Residue replacements in a minibinder against a Ger(X)C family germination domain

The target was the C-terminal domain of a Ger(X)C family spore germination protein from Neobacillus; proteins of this family belong to the receptors with which spores sense germinants. The sequence used may be one domain of a longer protein.

Target sequence: MGSAVFKEGKMIGNLTGEETRVALLLDNTSRIEDMYVSYQDPLKEKYVVGCRVKKKTATKVKVKLRKGPPLINVRVPIEIEVLSTPSMENYAEDLEKQTILKKRIESETEENLSRLVKRTQDEFKSEPFYWSLHVRPLFSSTKEYEKWDWTNKRYPFATVNLQVDVEIVGFGKQMKESEMEKVRD

The binder was a minibinder of 64 residues, and its starting form served as the first reference.

Starting design: SGLVMQVEEDGLVVVLLADTGETVEIYLDFDSKEELEEAARKIREKAKKAKSIEELFRFVESLL

Predicted starting complex, target first:
């Protein structure tokens, strides 16, 4: 399922279903349902790791004003539950492997978010994540806010720094922990 | 009406407390510590005289 992108009340483009889900991670006003995502297994590259993903807390956005275009720092805290490990790697009981997995999920997610942000800046030239809410209160009048023009004069030229913070909160306990406890080898 | 300014690792944070209890945060990035400290001094002085959040923001914007 995709979504339409609007600018000034007009439809200007579309997001794919994947882009729509990724946009919900960046949107700091929306609650999201759990998402199910596969990531490349960092220890066995021919396999994937199946995960349930949700926001740990609301996405944190800081819009920094400076000489020239703004700097936007975005931190996305997410919780991951690992649901399947077809490679049979024992992530559940090995903290070093968990760190490797965490870093892979962070980097893969950051890449996906970065591609979407660049598309919204370059193609749509419109900010669809409600990040403008962090600057709107600086203006008492709609006229002055529109003159400042977040959408056309600021956002498309902003430098956006994305940081995904992953916390692995569990492994499909019945699938992995029980199997490992029963098997000696 | 209140003003709190904090120097953080990545710049200056100006926090304005509105009479309604709402806060407005302005994050500023400067090229040097000297510029940051001078800007903080000027913002503090302007805040004593400013009659609105927008007036103070316009002043802050002019320092950039």
């Amino acid at each position: 399922m995709g979504s339409a992108v609007f600018k000034e009340g007009k439809m200007i483009g579309n997001l794919t279903g994947e882009e729509t889900r990724v946009a919900l991670l960046l949107d700091n006003t929306s609650r999201i349902e759990d998402m199910y995502v596969s990531y490349q297994d960092p220890l066995k590259e021919k396999y994937v790791v199946g995960c349930r993903v949700k926001k740990k807390t609301a996405t944190k956005v800081k819009v920094k004003l400076r000489k020239g275009p703004p700097l936007i720092n975005v931190r996305v805290p997410i919780e991951i539950e690992v649901l399947s490990t077809p490679s049979m790697e024992n992530y559940a009981e090995d903290l070093e492997k968990q760190t490797i997995l965490k870093k892979r999920i962070e980097s893969e997610t950051e890449e996906n978010l970065s591609r979407l942000v660049k598309r919204t800046q370059d193609e749509f030239k419109s900010e669809p994540f409600y990040w403008s809410l962090h600057v709107r209160p600086l203006f008492s009048s709609t006229k002055e806010y529109e003159k400042w023009d977040w959408t056309n004069k600021r956002y498309p030229f902003a430098t956006v720094n994305l940081q995904v913070d992953v916390e692995i909160v569990g492994f499909g306990k019945q699938m992995k922990e029980s199997e490992m406890e029963k098997v000696r080898d | 009406s209140g003003l709190v300014m904090q120097v953080e690792e990545d710049g200056l944070v100006v926090v304005l407390l509105a009479d309604t209890g709402e806060t407005v945060e302005i994050y500023l990035d400067f090229d040097s510590k000297e510029e940051l400290e001078e800007a903080a001094r000027k913002i503090r002085e302007k805040a004593k005289k400013a009659k609105s959040i927008e007036e103070l923001f316009r002043f802050v914007e002019s320092l950039l």

The site on the target combined several surfaces. A strand running K62, V63, K64 and L65 offered two positive charges and an exposed backbone, and R66 and K67 followed it in a loop. Beside it lay a largely hydrophobic patch of L133, V135, P137, L138 and F139, with H134 at its edge. The S140 and S141 loop offered hydrogen-bonding groups, and a helical region carried E144, W148 and R154. The starting binder met this site mainly with its third strand, where Y27 and D29 made backbone hydrogen bonds with the target's L65, and with its second helix, which carried E54, F57, R58 and E61. The structures and the changes in binding described here were all computed by a model; none was measured.

1. The first design carried the single replacement F57R. In the reference, F57 sat on the binder's second helix and rested against the target's L65, L138 and F139. The design was less likely to bind, by the model, and the reference was kept. No dependable placement of R57 was obtained, so its contacts could not be read. The probable reason is that arginine brought a positive charge to a hydrophobic patch that had suited an aromatic ring.

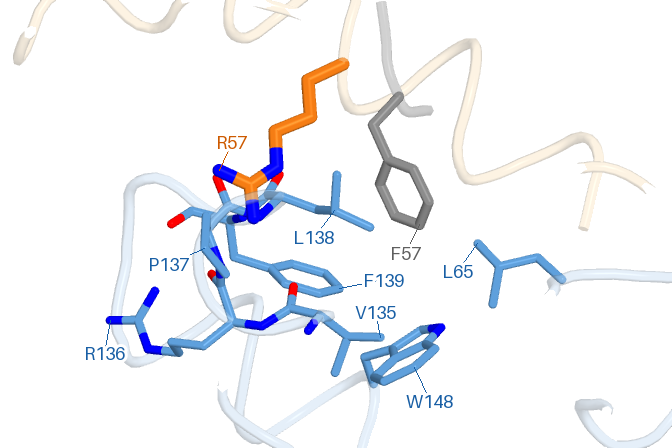
Close-up of F57R laid onto the earlier design's pose, with the old side chain in gray, the new one in orange and target residues, including L65, L138 and F139, in blue. Throughout, dashed lines are the polar contacts of just the one model drawn; the text counts only contacts that most of the models share.

2. The second design carried E61Y, further along the same helix. E61 had made a hydrogen bond to the target's W148. The replacement was predicted to improve binding by a large margin, and it was carried into the reference. Y61 lay against L65 and W148 and formed hydrogen bonds to W148 and R154. The binder also shifted on the target: V24 moved from P137 to L65 and V135, E22 gained a hydrogen bond to H134, and D10 lost its salt bridge with K64. An aromatic residue that can also hydrogen-bond plausibly suited this mixed surface, although the shift may have contributed as much.

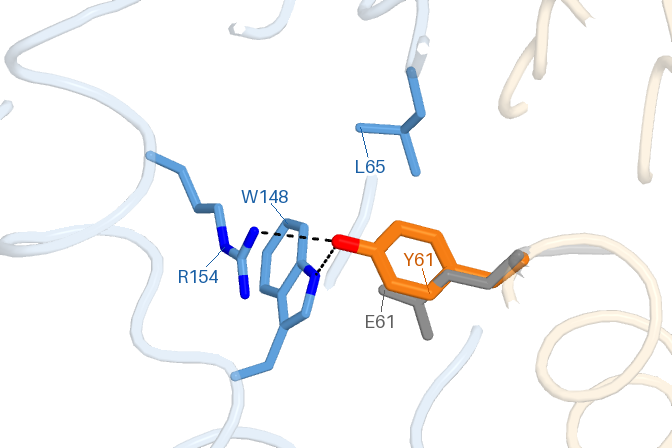
Close-up of E61Y beside target residues L65, W148 and R154.

3. The third design combined T23S + I26V + Y61E, the last restoring glutamate at position 61. On the third strand, T23 had only grazed the target's H134 and I26 had lain against L65; Y61 had the contacts just described. This design ranked higher than the reference in the model's ordering, by a clear but not large step, and all three replacements were carried forward. S23 and V26 kept the contacts of their predecessors. E61 gave up L65 but kept W148 and formed a salt bridge with R154, a natural pairing of opposite charges. Elsewhere, F57 reached W148 and the backbone of E54 bonded with that of L138, while E25 lost its salt bridge with K64. The contributions of the three replacements could not be separated.

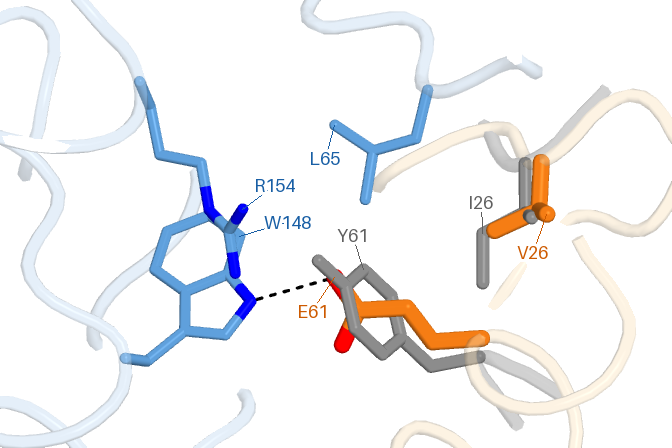
Close-up of Y61E and I26V beside target residues L65, W148 and R154.

4. The fourth design combined A18L + R58I + E61Q. A18, on the second strand, had touched the target's P137; R58 had formed a salt bridge with E144; and E61 had engaged W148 and R154. The combination was predicted to impair binding severely, and the reference stood. The model gave no reliable placement for the new side chains. One likely factor is that isoleucine removed the positive charge facing E144, but the design did not isolate it.

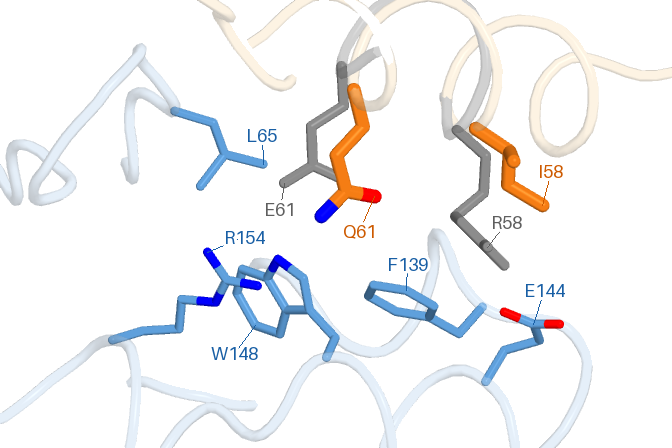
Close-up of E61Q and R58I near target residues L65, F139, E144, W148 and R154.

5. The fifth design combined F57K + R58K + L64R. F57 had been in contact with L65, L138, F139 and W148, R58 had been paired with E144, and L64, in the binder's terminal loop, had rested on R66. The design ranked far lower than the reference in the predictions and was set aside. Its interface was not resolved with confidence. Lysine at position 57 probably fitted the hydrophobic patch poorly because of its charge, though the other two replacements may have added to the loss.

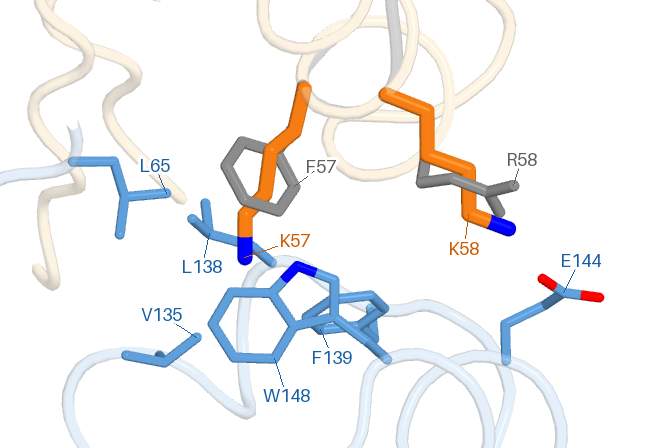
Close-up of F57K and R58K laid onto the earlier design's pose, near target residues L65, L138, F139, E144 and W148.

6. The sixth design combined E22R + E54L + L64Y. E22, on the third strand, had lain against H134 and P137, and L64 against R66. E54 had touched F139 and E144, with its side chain hydrogen-bonded to the side chain and backbone of S140 and its own backbone bonded to that of L138. By the model, the design was much less likely to bind, and the reference was unchanged. The new contacts could not be assigned. Leucine cannot make the side-chain hydrogen bonds that glutamate made to S140, which may explain part of the result.

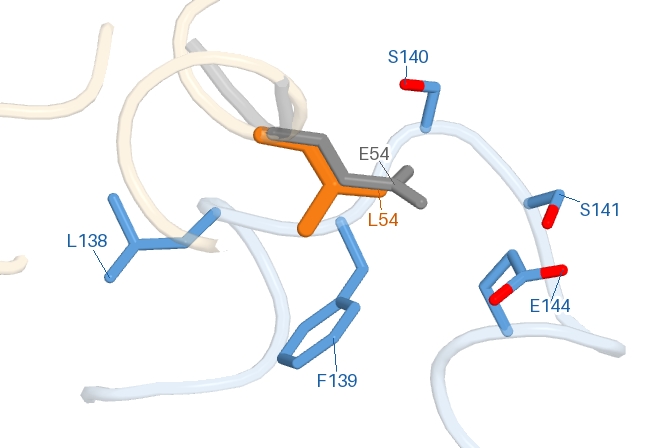
Close-up of E54L laid onto the earlier design's pose, near target residues L138, F139, S140, S141 and E144.

7. The seventh design tested F57R again, alone, in the newer reference, where F57 touched W148 as well as L65, L138 and F139. Binding was predicted to be strongly impaired, and F57 was retained. Again the model reached no trustworthy pose. With no other replacement present, the effect belonged to this position, and a charge placed among hydrophobic and aromatic residues remains the simplest inference.

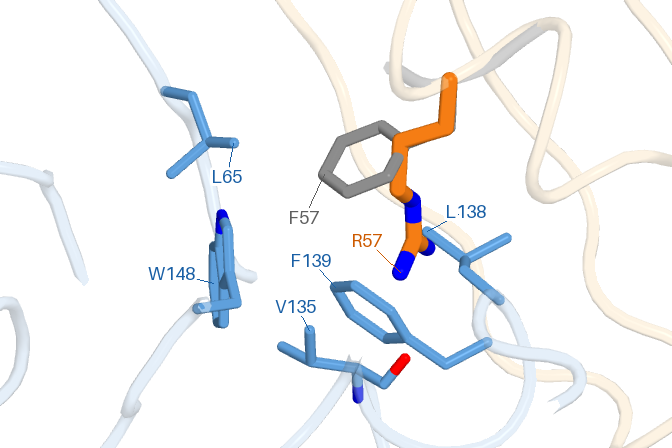
Close-up of F57R laid onto the earlier design's pose, near target residues L65, L138, F139 and W148.

8. The eighth design carried E22P alone. E22 had lain against the target's H134 and P137. The design ranked far below the reference by prediction and was not adopted. P22 still touched H134 but no longer P137. Y27 gained contact and a hydrogen bond with K64, whereas E54 lost its backbone bond with L138 and E61 its contact with W148. Proline is often poorly tolerated within strands, so a disturbed third strand is a plausible cause.

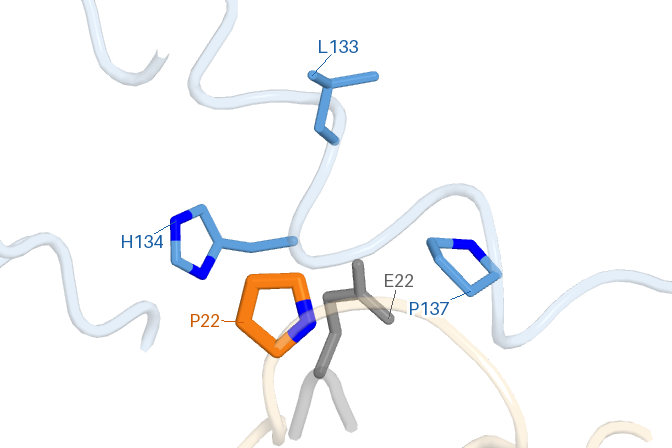
Close-up of E22P beside target residues L133, H134 and P137.

9. The ninth design combined M5L + V14A + L17Q, on the first and second strands. M5 and V14 had no lasting contact with the target, and L17 had only skimmed L138. The design was more likely to bind, by the model, with a clear but not large gain, and the three replacements joined the reference. The direct contacts of the new residues were essentially those of the old. Elsewhere, S23 gained a hydrogen bond to K62, E25 came to rest on K62, and Y27 regained K64. The contacts at the replaced positions do not explain the gain, which may have been indirect.

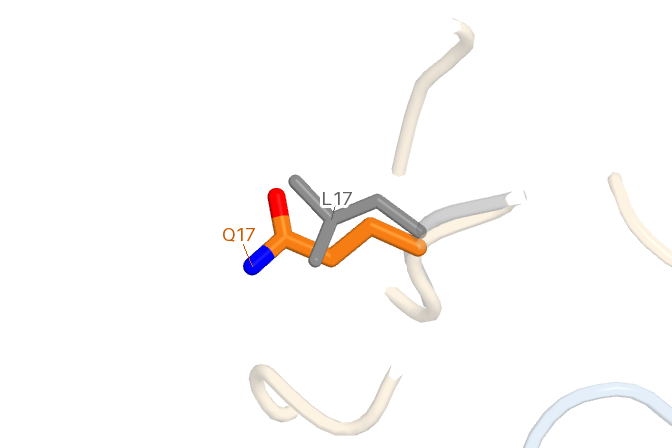
Close-up of L17Q, with no target residue close enough to be drawn.

10. The tenth design combined E22D + E54Q + F57L. E22 had touched H134 and P137; E54 had bonded to the S140 side chain, the backbone of S140 and S141 and, through its own backbone, L138; F57 had covered L65, L138, F139 and W148. The design was predicted to impair binding, though not drastically, and the reference was kept. D22 held its contacts and added a hydrogen bond to H134. Q54 kept its bonds to the S140 and S141 backbone but lost the other two. L57 touched only F139, and the smaller, non-aromatic side chain may therefore have been the weak point.

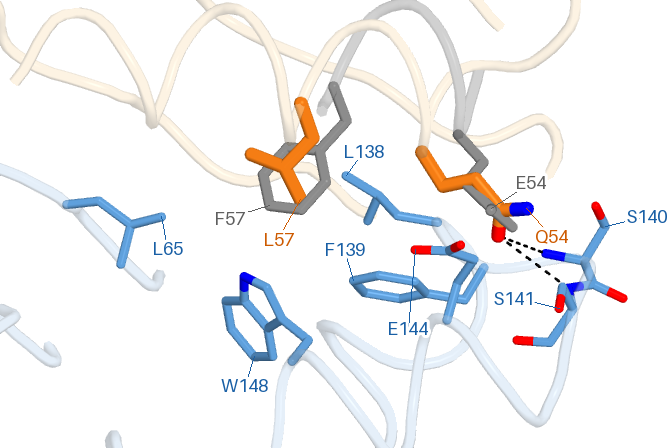
Close-up of E54Q and F57L near target residues L65, L138, F139, S140, S141, E144 and W148.

11. The eleventh design combined L16M + E54F + F57L. L16 had barely reached L138, while E54 and F57 had the contacts given for the previous design. This one also ranked lower than the reference in the predictions, by a moderate step, and was not carried forward. M16 changed little. F54 lay against F139, E144, K147 and W148, and L57 against F139 and W148. R58 lost its salt bridge with E144, and S23 its hydrogen bond to K62. Phenylalanine at position 54 could not replace glutamate's side-chain hydrogen bonds to the serine loop, a likely but unisolated cost.

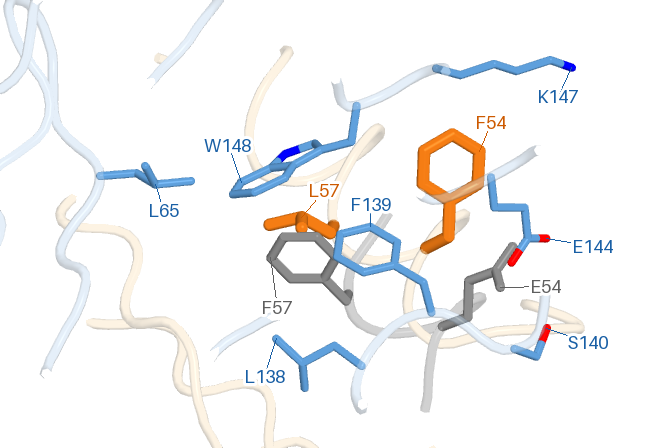
Close-up of E54F and F57L near target residues L65, L138, F139, S140, E144, K147 and W148.

12. The twelfth design combined V24R + E25A + E54W. V24 had been surrounded by V63, L65, V135 and L138. E25 had lain against K62 and K64, with backbone hydrogen bonds to V63 and L65, and E54 had bonded to the serine loop. The design was far less likely to bind, by the model, and the reference remained. No settled pose emerged. Arginine's charge would be expected to sit badly among the hydrophobic neighbors of V24, but any of the three replacements could have contributed.

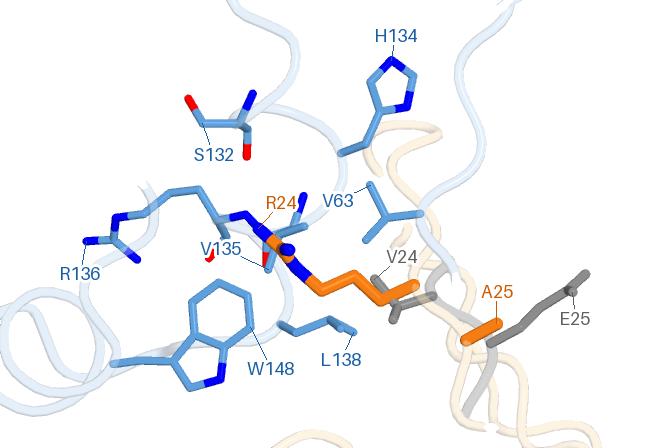
Close-up of E25A and V24R laid onto the earlier design's pose, near target residues V63, H134, V135, L138 and W148.

13. The thirteenth design combined E25D + Y27H + R58K. E25 had the lysine and backbone contacts just described, Y27 had touched K64 and bonded with the backbone of L65, and R58 had been paired with E144. Predicted binding was practically unchanged, and the reference was retained. D25 kept its contacts and added a salt bridge with K62, H27 kept both of its interactions, and K58 kept the salt bridge. Conservation of charge at positions 25 and 58 probably accounts for the small effect.

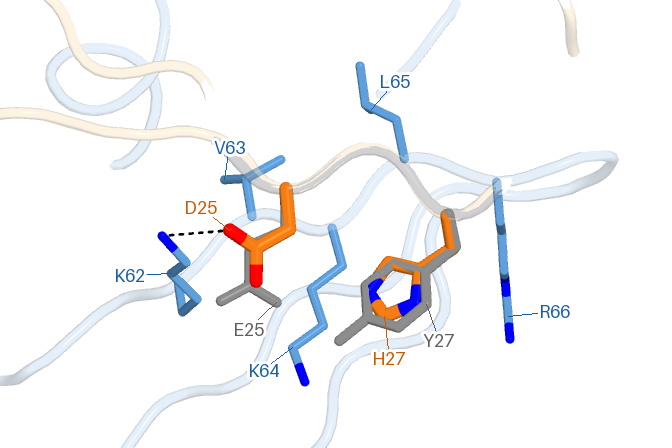
Close-up of E25D and Y27H near target residues K62, V63, K64, L65 and R66.

14. The fourteenth design combined E25D + R58F + L64V. The reference residues had met K62 and K64, E144, and R66 respectively. The combination was predicted to impair binding severely and was rejected. D25 again paired with K62, V64 touched R66 and K67, and F58 lay against F139 and E144 without a salt bridge. Loss of the positive charge opposite E144 is the likeliest contributor, though the effect of L64V was not separated from it.

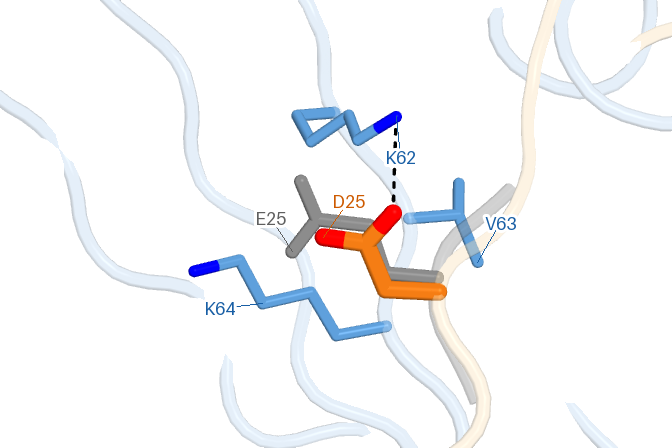
Close-up of E25D beside target residues K62, V63 and K64.

15. The fifteenth design combined E22K + E25P + L64R. E22 had touched H134 and P137, E25 the two lysines and the strand backbone, and L64 had rested on R66. In the predicted ranking the design fell far below the reference, which stayed in place. Its contacts could not be established. Proline is less able to take part in backbone hydrogen bonding, which may have weakened the pairing at position 25.

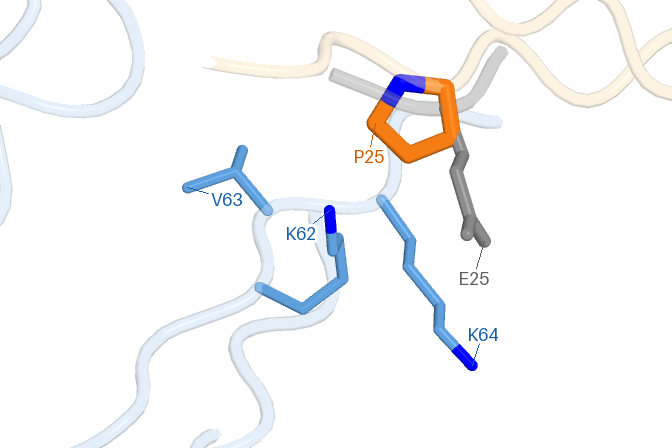
Close-up of E25P laid onto the earlier design's pose, near target residues K62, V63 and K64.

16. The sixteenth design combined Q17V + S23F + F57D. Q17 had only brushed L138, S23 had hydrogen-bonded to K62, and F57 had covered L65, L138, F139 and W148. The model expected much poorer binding, and the reference was kept. It offered no firm placement of the new residues. Aspartate put a negative charge on the hydrophobic patch, a probable but not isolated cause.

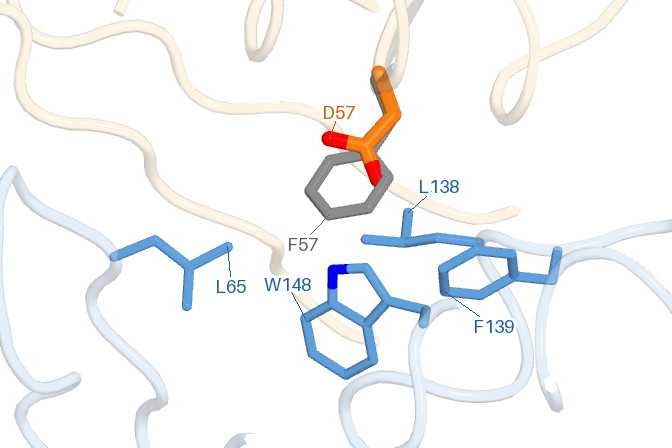
Close-up of F57D laid onto the earlier design's pose, near target residues L65, L138, F139 and W148.

17. The seventeenth design carried E25A alone. E25 had lain against K62 and K64 and formed backbone hydrogen bonds with V63 and L65. The design was much less likely to bind, by the model, and E25 was retained. The pose was too uncertain for contacts to be described. Because nothing else was changed, the loss can be assigned to this position; alanine probably failed because it lacks the negative charge that faced the two lysines.

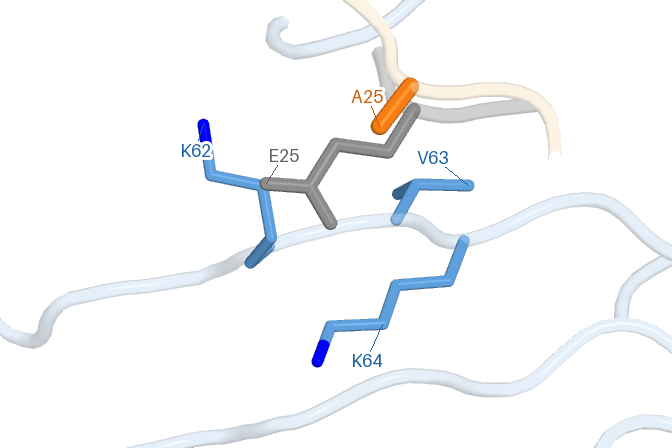
Close-up of E25A laid onto the earlier design's pose, near target residues K62, V63 and K64.

The best design overall was the ninth. It differed from the starting design by M5L + V14A + L17Q + T23S + I26V, with glutamate again at position 61, and was predicted to be far more likely to bind than the starting design.

Final design: SGLVLQVEEDGLVAVLQADTGESVEVYLDFDSKEELEEAARKIREKAKKAKSIEELFRFVESLL

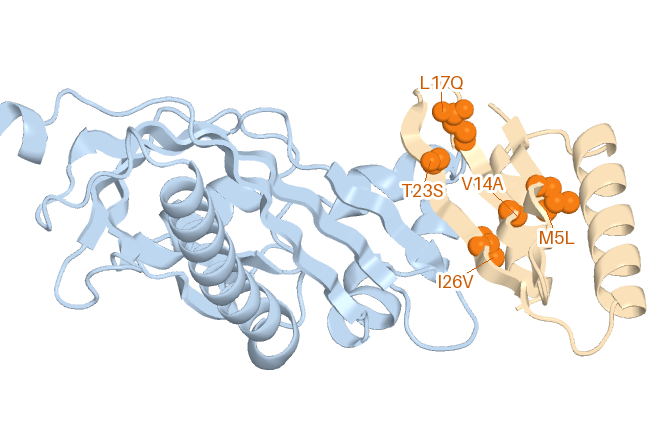
The whole final complex, with the target in pale blue, the binder in pale orange and the side chains that differ from the start as orange spheres.

Taken together, the predictions favored a binder that met this target with its third strand and second helix. On the strand, position 25 called for a negative charge beside K62 and K64: alanine alone was strongly unfavorable, whereas aspartate was tolerated in one combination. Position 24 appeared to need a small hydrophobic side chain among V63, L65, V135 and L138, although its only replacement, arginine, was tested with others. Proline was to be avoided at position 22.

On the helix, position 57 called for a large aromatic side chain over L65, L138, F139 and W148. Arginine was unfavorable there on its own, and lysine, aspartate and leucine appeared only in combinations that ranked lower. Position 58 favored a positive charge opposite E144, and lysine could apparently serve. Glutamate at position 54 seemed valuable for its hydrogen bonds to the serine loop, despite the like charge of E144 nearby, but it was never replaced alone. Position 61 accepted either tyrosine or glutamate, both of which engaged W148 and R154. The gains from replacements with little or no target contact suggest that residues outside the interface also deserve attention, though the contacts do not show why.